Reading a nanobody's interface with a bacterial GTPase

The target is a GTPase from Pseudomonadales, possibly just one domain of it: MQQLIFVYNGDSGLVNSVMHLLHKKFSPATYDCQLCMLVYDGVQMNKGWLEFVADLGIPTRYLHRDTFVGEFGSRADGYPALYVQGEQTLTLLVTPAEFQAQQSLEALMSLVGDAARPFARAAQELQPA

The starting binder is a nanobody of 115 residues: QVQLQESGGGLVQAGGSLRLSCAVSGITFSDAFMYWYRQAPGKQRELVAIIFDDGDTYYADSAKGRFTISRDNTKNTVYLQMDNLKPEDTAVYYCNALLGMGDYWGQGTQVTVSS

The two are predicted to dock like this:
């Protein structure tokens, strides 16, 4: 059983602060978090991104640094990051540097789709070549 | 305090119908994206359906044509209408809300479809 784990470069205490700002058009894209900058459309995640992730056919979670460390322990990989969790494994799929290199949502989707392809039967079926 | 409370699960015969509800409090429901997931025994949790704040929907292949997600913003409630149920639909069904960076989960409701 596998799931994707996206880890934001921010702690859950930040989420409480953002909840206060929801009606002030605060954008997470102002953080040092390229994942946040690309996938948020203002204060909410982009629907196209969420549909793309749903189409991968892999259960997906979004965690903050502190909740990730609480569940999986400390790692030296940095943030933001994308992992795939297996039964006894946690494998880094996308590094912070790879996230930083993406300059558009479309580029990020291509990167994530390619990285997840070995684990995403539905995405492989849609792009057989 | 954010609460998601699923209800409407139970035992139903194959070919039957069931309507799940999830009542939400503690967030601005009308702005939230609402999800249904399910997890069968020994299986991976899987997405069933999404309903966005504007009413647009997304369905996993296993749900298309048989299940309908809907929302009532006056009651802060999301629904899953499940028709033509099959034994393979037996699972715990979970309600999930995404609002900003907040990701909120219900405790689940059991659906059992007998053959």
């Amino acid at each position: 059983m596998q799931q994707l784990i996206f880890v934001y470069n921010g702690d859950s205490g930040l989420v409480n602060s953002v909840m206060h700002l929801l009606h002030k058009k605060f954008s997470p894209a102002t953080y040092d978090c390229q994942l946040c900058m690309l996938v948020y459309d203002g204060v909410q995640m982009n629907k196209g991104w969420l549909e793309f992730v749903a189409d991968l056919g892999i259960p997906t979670r979004y965690l903050h640094r502190d909740t990730f460390v609480g569940e999986f322990g400390s790692r030296a990989d940095g943030y933001p990051a994308l992992y795939v969790q297996g039964e006894q494994t946690l494998t880094l799929l996308v590094t912070p540097a790879e996230f930083q290199a993406q300059q558009s949502l479309e580029a990020l989707m291509s990167l994530v789709g390619d990285a997840a392809r070995p684990f995403a039967r539905a995405a492989q079926e849609l792009q057989p070549a | 305090q954010v609460q998601l409370q699923e209800s409407g699960g139970g035992l139903v015969q194959a070919g039957g119908s069931l309507r799940l509800s999830c009542a939400v409090s503690g967030i601005t429901f009308s702005d939230a994206f609402m999800y249904w997931y399910r997890q069968a025994p020994g299986k991976q949790r899987e997405l069933v359906a999404i309903i966005f704040d504007d009413g647009d929907t997304y369905y996993a292949d296993s749900a298309k044509g048989r299940f309908t997600i809907s929302r009532d913003n006056t009651k802060n409630t999301v629904y899953l209408q499940m028709d033509n149920l099959k034994p393979e639909d037996t699972a715990v069904y979970y309600c999930n809300a995404l609002l900003g960076m907040g990701d909120y989960w219900g405790q689940g409701t059991q659906v059992t479809v007998s053959s």

Residues are numbered sequentially along each chain, with no antibody numbering scheme. Every structure and every verdict on binding here comes from computation, and nothing has been measured.

The site centres on a target helix carrying Lys47, Leu50, Glu51, Ala54 and Asp55, along with the loop before it, which holds Tyr40, Gln44 and Met45. In the starting model, the binder's CDR2 lies against the helix, CDR1 meets the helix and the loop, and CDR3 reaches past the loop to the target's Tyr8 and His64. The binder's framework also touches the helix, Pro59 and the target's N-terminus. Each candidate makes a change to the running best and is compared with it.

Q: Does predicted binding to the target get worse or better with Leu99Ile?

A: Better, most likely. This CDR3 residue only grazes the target's Gln44, whether it is leucine or isoleucine, and the binder's neighbouring Leu98 loses its contact with the target's Met45. The contacts therefore don't explain the gain. Isoleucine branches closer to the backbone, so it may steady the loop in a useful shape. Leu99Ile is carried forward into the running best.

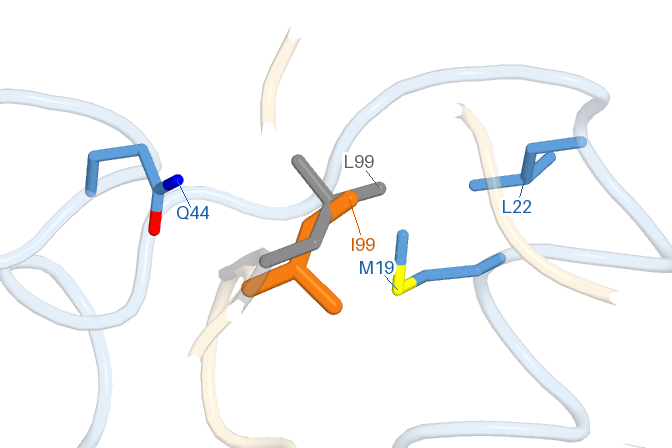
Leu99Ile near the target's Met19, Leu22 and Gln44, with the old side chain in gray, the new one in orange and target residues in blue. Throughout, dashed lines are the polar contacts of just the one model drawn; the text counts only contacts that most of the models share.

Q: Compared with the running best, does the Asp53Leu version have improved binding?

A: No, predicted binding declines sharply. Asp53 in CDR2 has no consistent contact with the target, yet with leucine there the binder cannot be placed reliably. No lost contact accounts for this. Aspartate often stabilizes tight turns, and here it may shape the loop that presents the binder's Phe52 and Asp54.

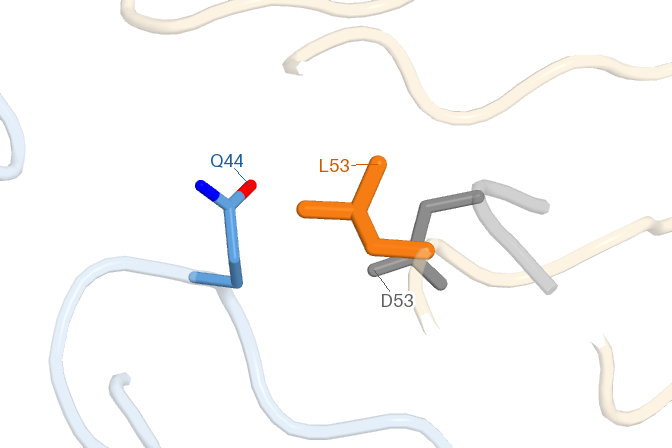
Asp53Leu, shown with the target's Gln44.

Q: Is binding gained or reduced with Tyr35Gly?

A: Reduced, the prediction says. Tyr35, at the end of CDR1, lightly touches the target's Leu50, and glycine makes no lasting contact. The surrounding interface shifts. The binder's Phe33, Ile50 and Asp103 pick up contacts with the target's Met45, Leu50 and Tyr62 respectively, while its Phe52, Tyr58 and Leu98 lose theirs with Leu50, Ala54 and Tyr62. Removing the ring probably leaves a gap that this repacking cannot make up for.

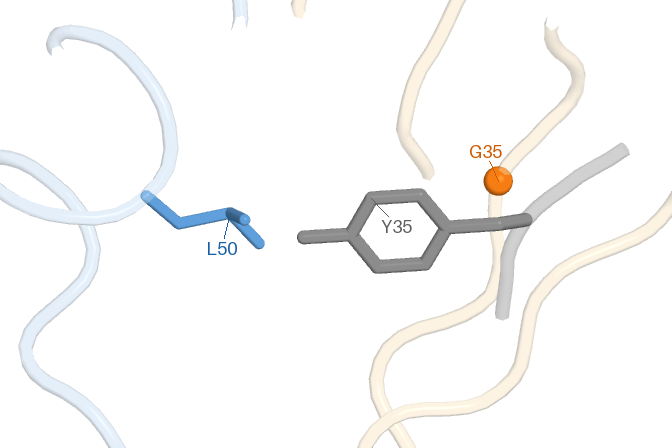
Tyr35Gly, shown with the target's Leu50.

Q: Is the Phe33Asp variant predicted to bind worse or better?

A: Much worse, most likely. Phe33 in CDR1 rests against the target's Gln44, Lys47 and Leu50, and with aspartate no dependable binding arrangement emerges. The nearby lysine might seem a good partner for an acid, but a charge partly buried beside a leucine may cost more than any such pairing returns.

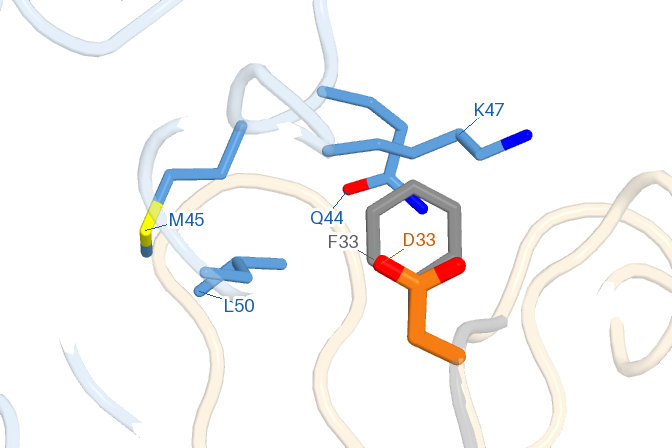
Phe33Asp laid onto the earlier design's pose, with the target's Gln44, Met45, Lys47 and Leu50.

Q: Does Ile99Ala improve on the running best?

A: No, modelled binding falls steeply. Ile99 only brushes the target's Gln44, but trimming it to alanine leaves the binder's position uncertain. Both leucine and isoleucine support a complex, which suggests that hydrophobic bulk here helps organize CDR3, with branching as a finer adjustment.

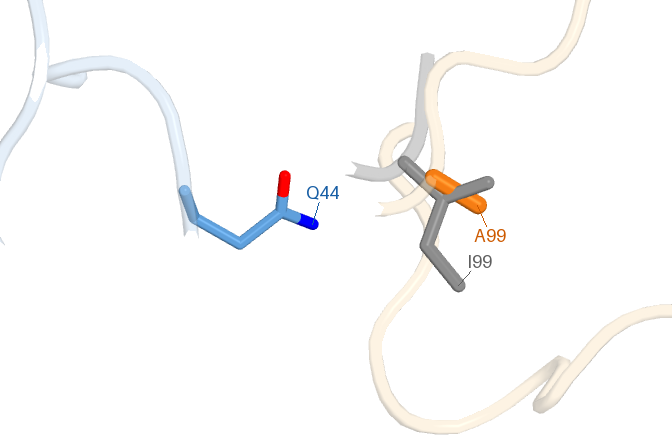
Ile99Ala laid onto the earlier design's pose, with the target's Gln44.

Q: Is binding gained or reduced with Asp56Met?

A: Greatly reduced, by prediction. Asp56 in CDR2 forms a salt bridge with the target's Lys47, and the methionine variant yields no credible complex. Methionine is uncharged and cannot replace that pairing. The binder's Asp54, which engages the same lysine, is apparently not enough on its own.

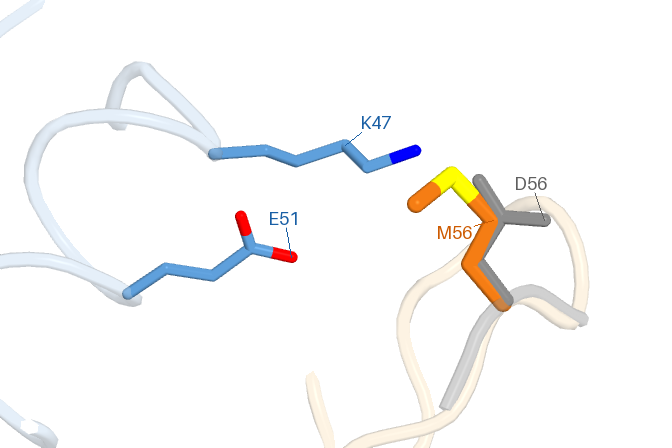
Asp56Met laid onto the earlier design's pose, with the target's Lys47 and Glu51.

Q: With Gly100Val, does modelled binding get worse or better?

A: Far worse, in all likelihood. Gly100 in CDR3 hydrogen bonds through its backbone to the target's Tyr40 and Gln44. With valine, the model no longer settles on a placement. Glycine allows a close approach and backbone angles that other residues resist, so a branched side chain probably crowds the target's loop or distorts the binder's.

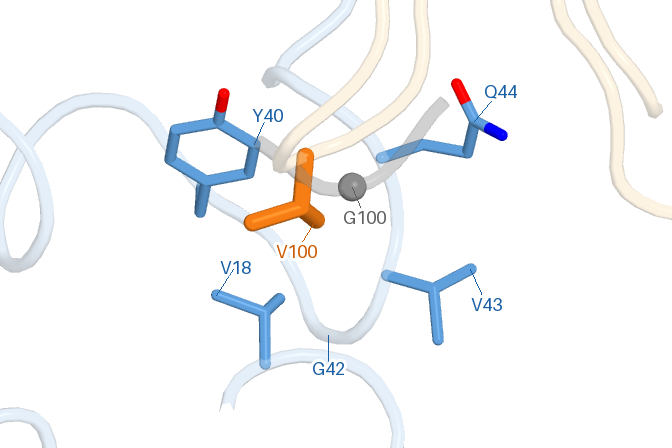
Gly100Val among the target's Val18, Tyr40, Gly42, Val43 and Gln44.

Q: Set beside the running best, is the Met101Asn version predicted to bind more strongly?

A: No, binding is expected to be much weaker. In the running best, Met101 of CDR3 nestles among the target's Tyr8, Val15, Pro28, Tyr31, Tyr40 and His64. The asparagine variant has no trustworthy fit. A long, flexible, nonpolar side chain suits this largely aromatic pocket, whereas a short amide would likely underfill it and give up favorable contact with water.

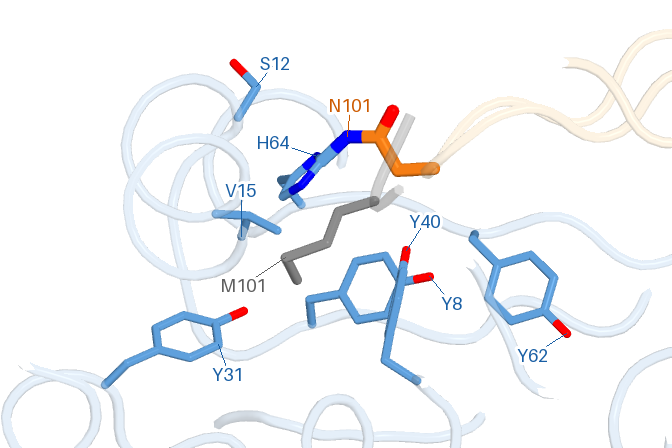
Met101Asn, with target residues including Tyr8, Val15, Tyr31, Tyr40 and His64.

Q: Is binding gained or reduced with Phe52Asp?

A: Heavily reduced, according to the model. Phe52 in CDR2 lies across the target's Lys47, Leu50 and Glu51, and with aspartate the docking becomes unreliable. A flat ring can cover both the leucine and the nonpolar stems of the charged residues. Aspartate offers no such cover and may be repelled by Glu51.

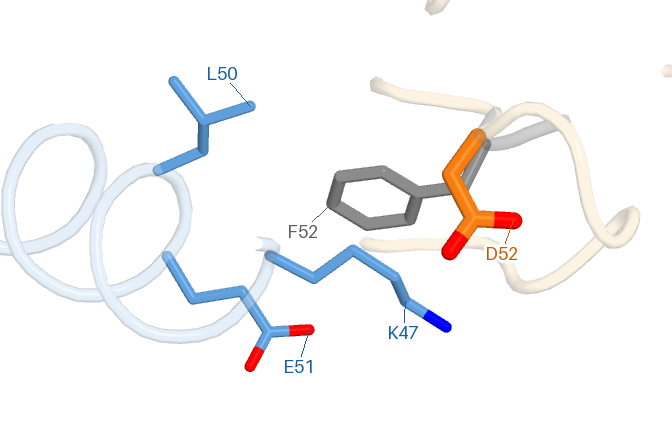
Phe52Asp laid onto the earlier design's pose, with the target's Lys47, Leu50 and Glu51.

Q: Is binding expected to get worse or better with the Phe33Asn variant?

A: Better, most likely. Where phenylalanine leaned on the target's Gln44, Lys47 and Leu50, asparagine just skims Leu50, and the binder's Leu98 also loses its contact with that leucine. Since packing shrinks, the contacts offer no explanation for the gain. The comparison with Phe33Asp is more telling: aspartate and asparagine are nearly the same size, so the earlier setback probably reflects charge more than the missing ring. Phe33Asn joins Leu99Ile in the running best.

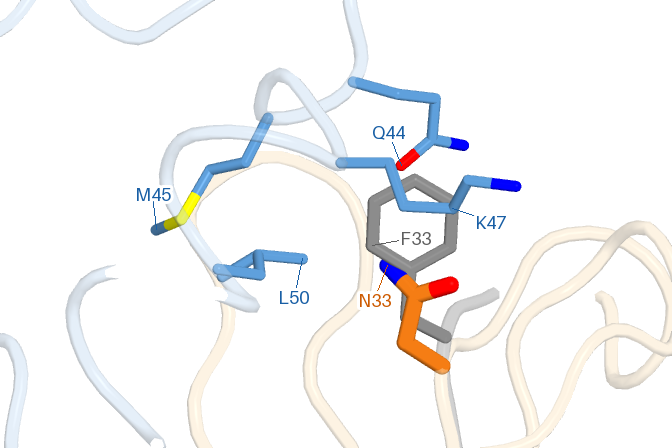
Phe33Asn, shown with the target's Gln44, Met45, Lys47 and Leu50.

Q: Does the Asp103Pro version improve binding over the running best?

A: No, computed binding drops a long way. Asp103 in CDR3 hydrogen bonds to the backbone of the target's Tyr62, which lies in a strand, and the proline variant finds no convincing position on the target. Proline's side chain cannot make that bond, and its ring restricts the backbone, so it may also bend the end of the loop.

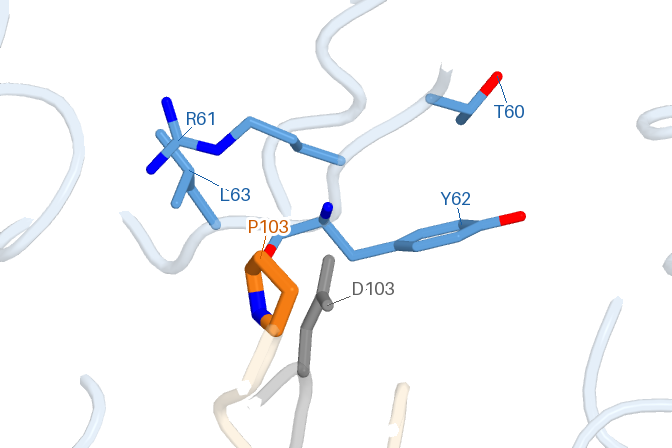
Asp103Pro laid onto the earlier design's pose, with the target's Thr60, Arg61, Tyr62 and Leu63.

Q: Is binding gained or reduced with Asp31Gly?

A: Reduced, going by the prediction. This CDR1 residue hydrogen bonds to the target's Gln44 through its backbone, and glycine keeps that bond. With the contact intact, the cause is unclear. Glycine's extra flexibility may make the loop costlier to hold in place.

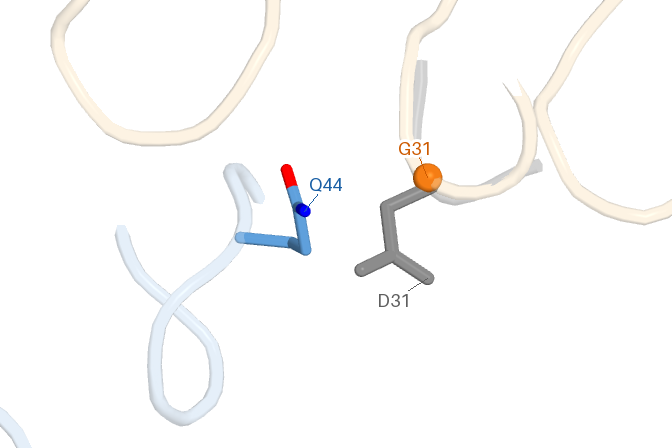
Asp31Gly, shown with the target's Gln44.

Q: Does Tyr35Trp make predicted binding worse or better?

A: Much worse, most likely. Tryptophan turns tyrosine's glancing contact with the target's Leu50 into real packing, but the backbone of the binder's Gly100 loses its hydrogen bond to the target's Gln44. The larger ring may nudge CDR3 out of position, so that a local gain costs more elsewhere.

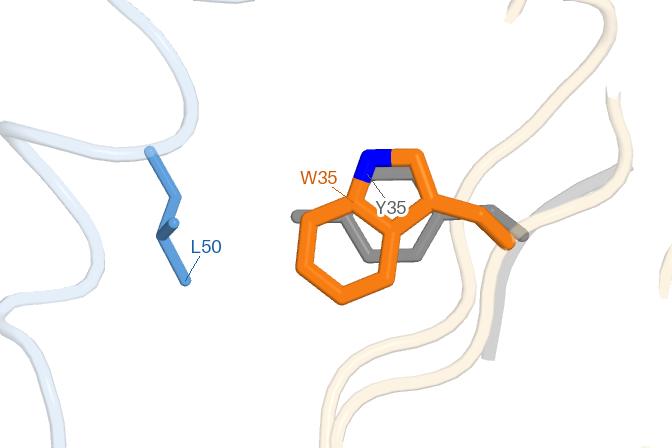
Tyr35Trp, shown with the target's Leu50.

Q: Compared with the running best, does Tyr35His improve binding?

A: No, predicted binding declines substantially. Histidine gives up tyrosine's light touch on the target's Leu50, though the binder's Asn33 now packs against that residue. The bond from the binder's Gly100 to the target's Gln44 disappears here too. Glycine, tryptophan and histidine all fall short, so size alone is not the issue, and tyrosine's particular shape and hydroxyl may keep its neighbours aligned.

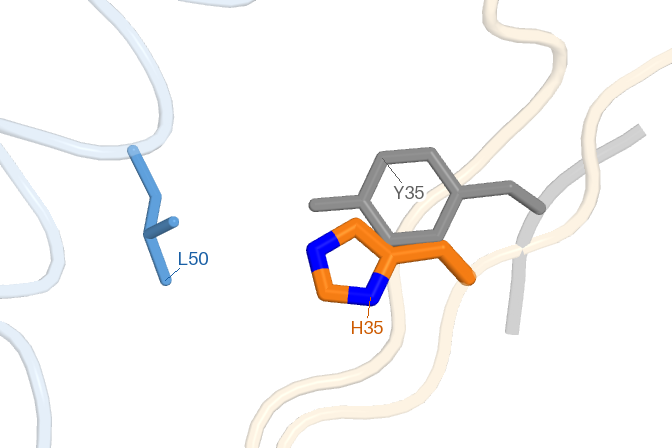
Tyr35His, shown with the target's Leu50.

Q: Is binding gained or reduced with Leu98Asn?

A: Sharply reduced, as modelled. In the running best, Leu98 of CDR3 sits against the target's Tyr62, and with asparagine the binder's placement is in doubt. The two side chains are similar in size, which points to polarity as the problem: an amide is a poor substitute for hydrocarbon against an aromatic ring.

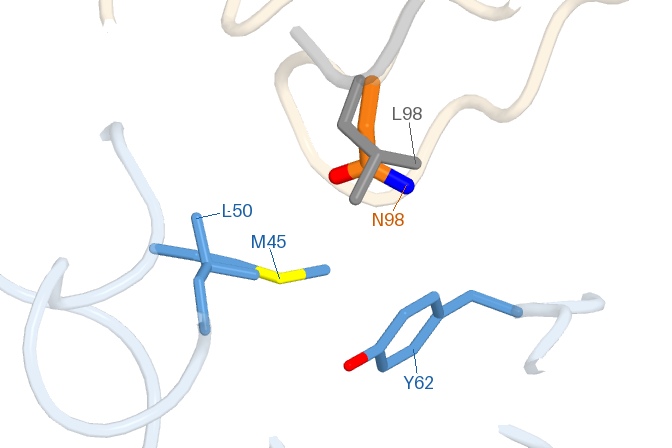
Leu98Asn laid onto the earlier design's pose, with the target's Met45, Leu50 and Tyr62.

The best design overall carries Leu99Ile and Phe33Asn. It is predicted to bind far better than the starting nanobody, although confidence in its modelled interface is only moderate.

Its sequence is: QVQLQESGGGLVQAGGSLRLSCAVSGITFSDANMYWYRQAPGKQRELVAIIFDDGDTYYADSAKGRFTISRDNTKNTVYLQMDNLKPEDTAVYYCNALIGMGDYWGQGTQVTVSS

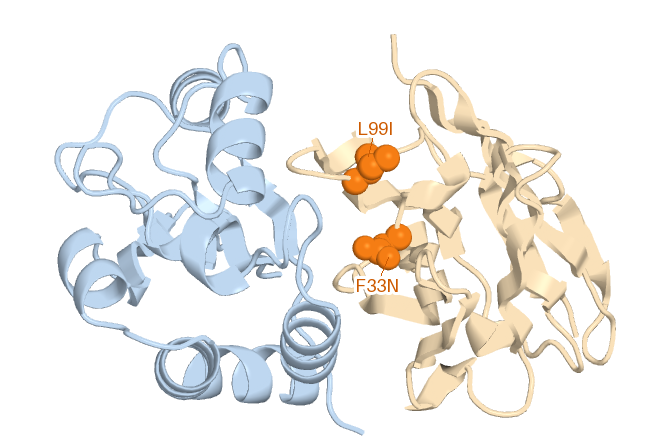
The whole final complex, with the target in pale blue, the binder in pale orange and the side chains that differ from the start as orange spheres.

So what does this target want? Along its helix, the predictions favor an aromatic residue at binder position 52, covering the target's Lys47, Leu50 and Glu51, and an acid at 56, pairing with Lys47. The binder's Asp54 shares that lysine, its Tyr58 hydrogen bonds to the target's Asp55, and its framework residues Tyr37, Gln44 and Leu47 add contacts, though none of these is tested by a change.

In the binder's CDR3, the predictions favor nonpolar Leu98 against the target's Tyr62, a bulky branched residue at 99, and glycine at 100 for backbone bonding to the target's Tyr40 and Gln44. They also favor Asp103 bonding to the backbone of Tyr62, and a long hydrophobic side chain at 101, where methionine ends up among the target's Tyr8, Val15, Val18, Met19, Tyr40 and His64. Elsewhere in the binder, they prefer small, neutral asparagine at 33, tyrosine at 35, and aspartate at 31 and 53.

They argue against negative charge at binder positions 33 and 52, losing the charge at 56, polar replacements at 98 and 101, bulk at 100 and proline at 103. They also warn against treating a residue as spare because it hardly meets the target, since changes at binder positions 35, 53 and 99 bring some of the large predicted losses.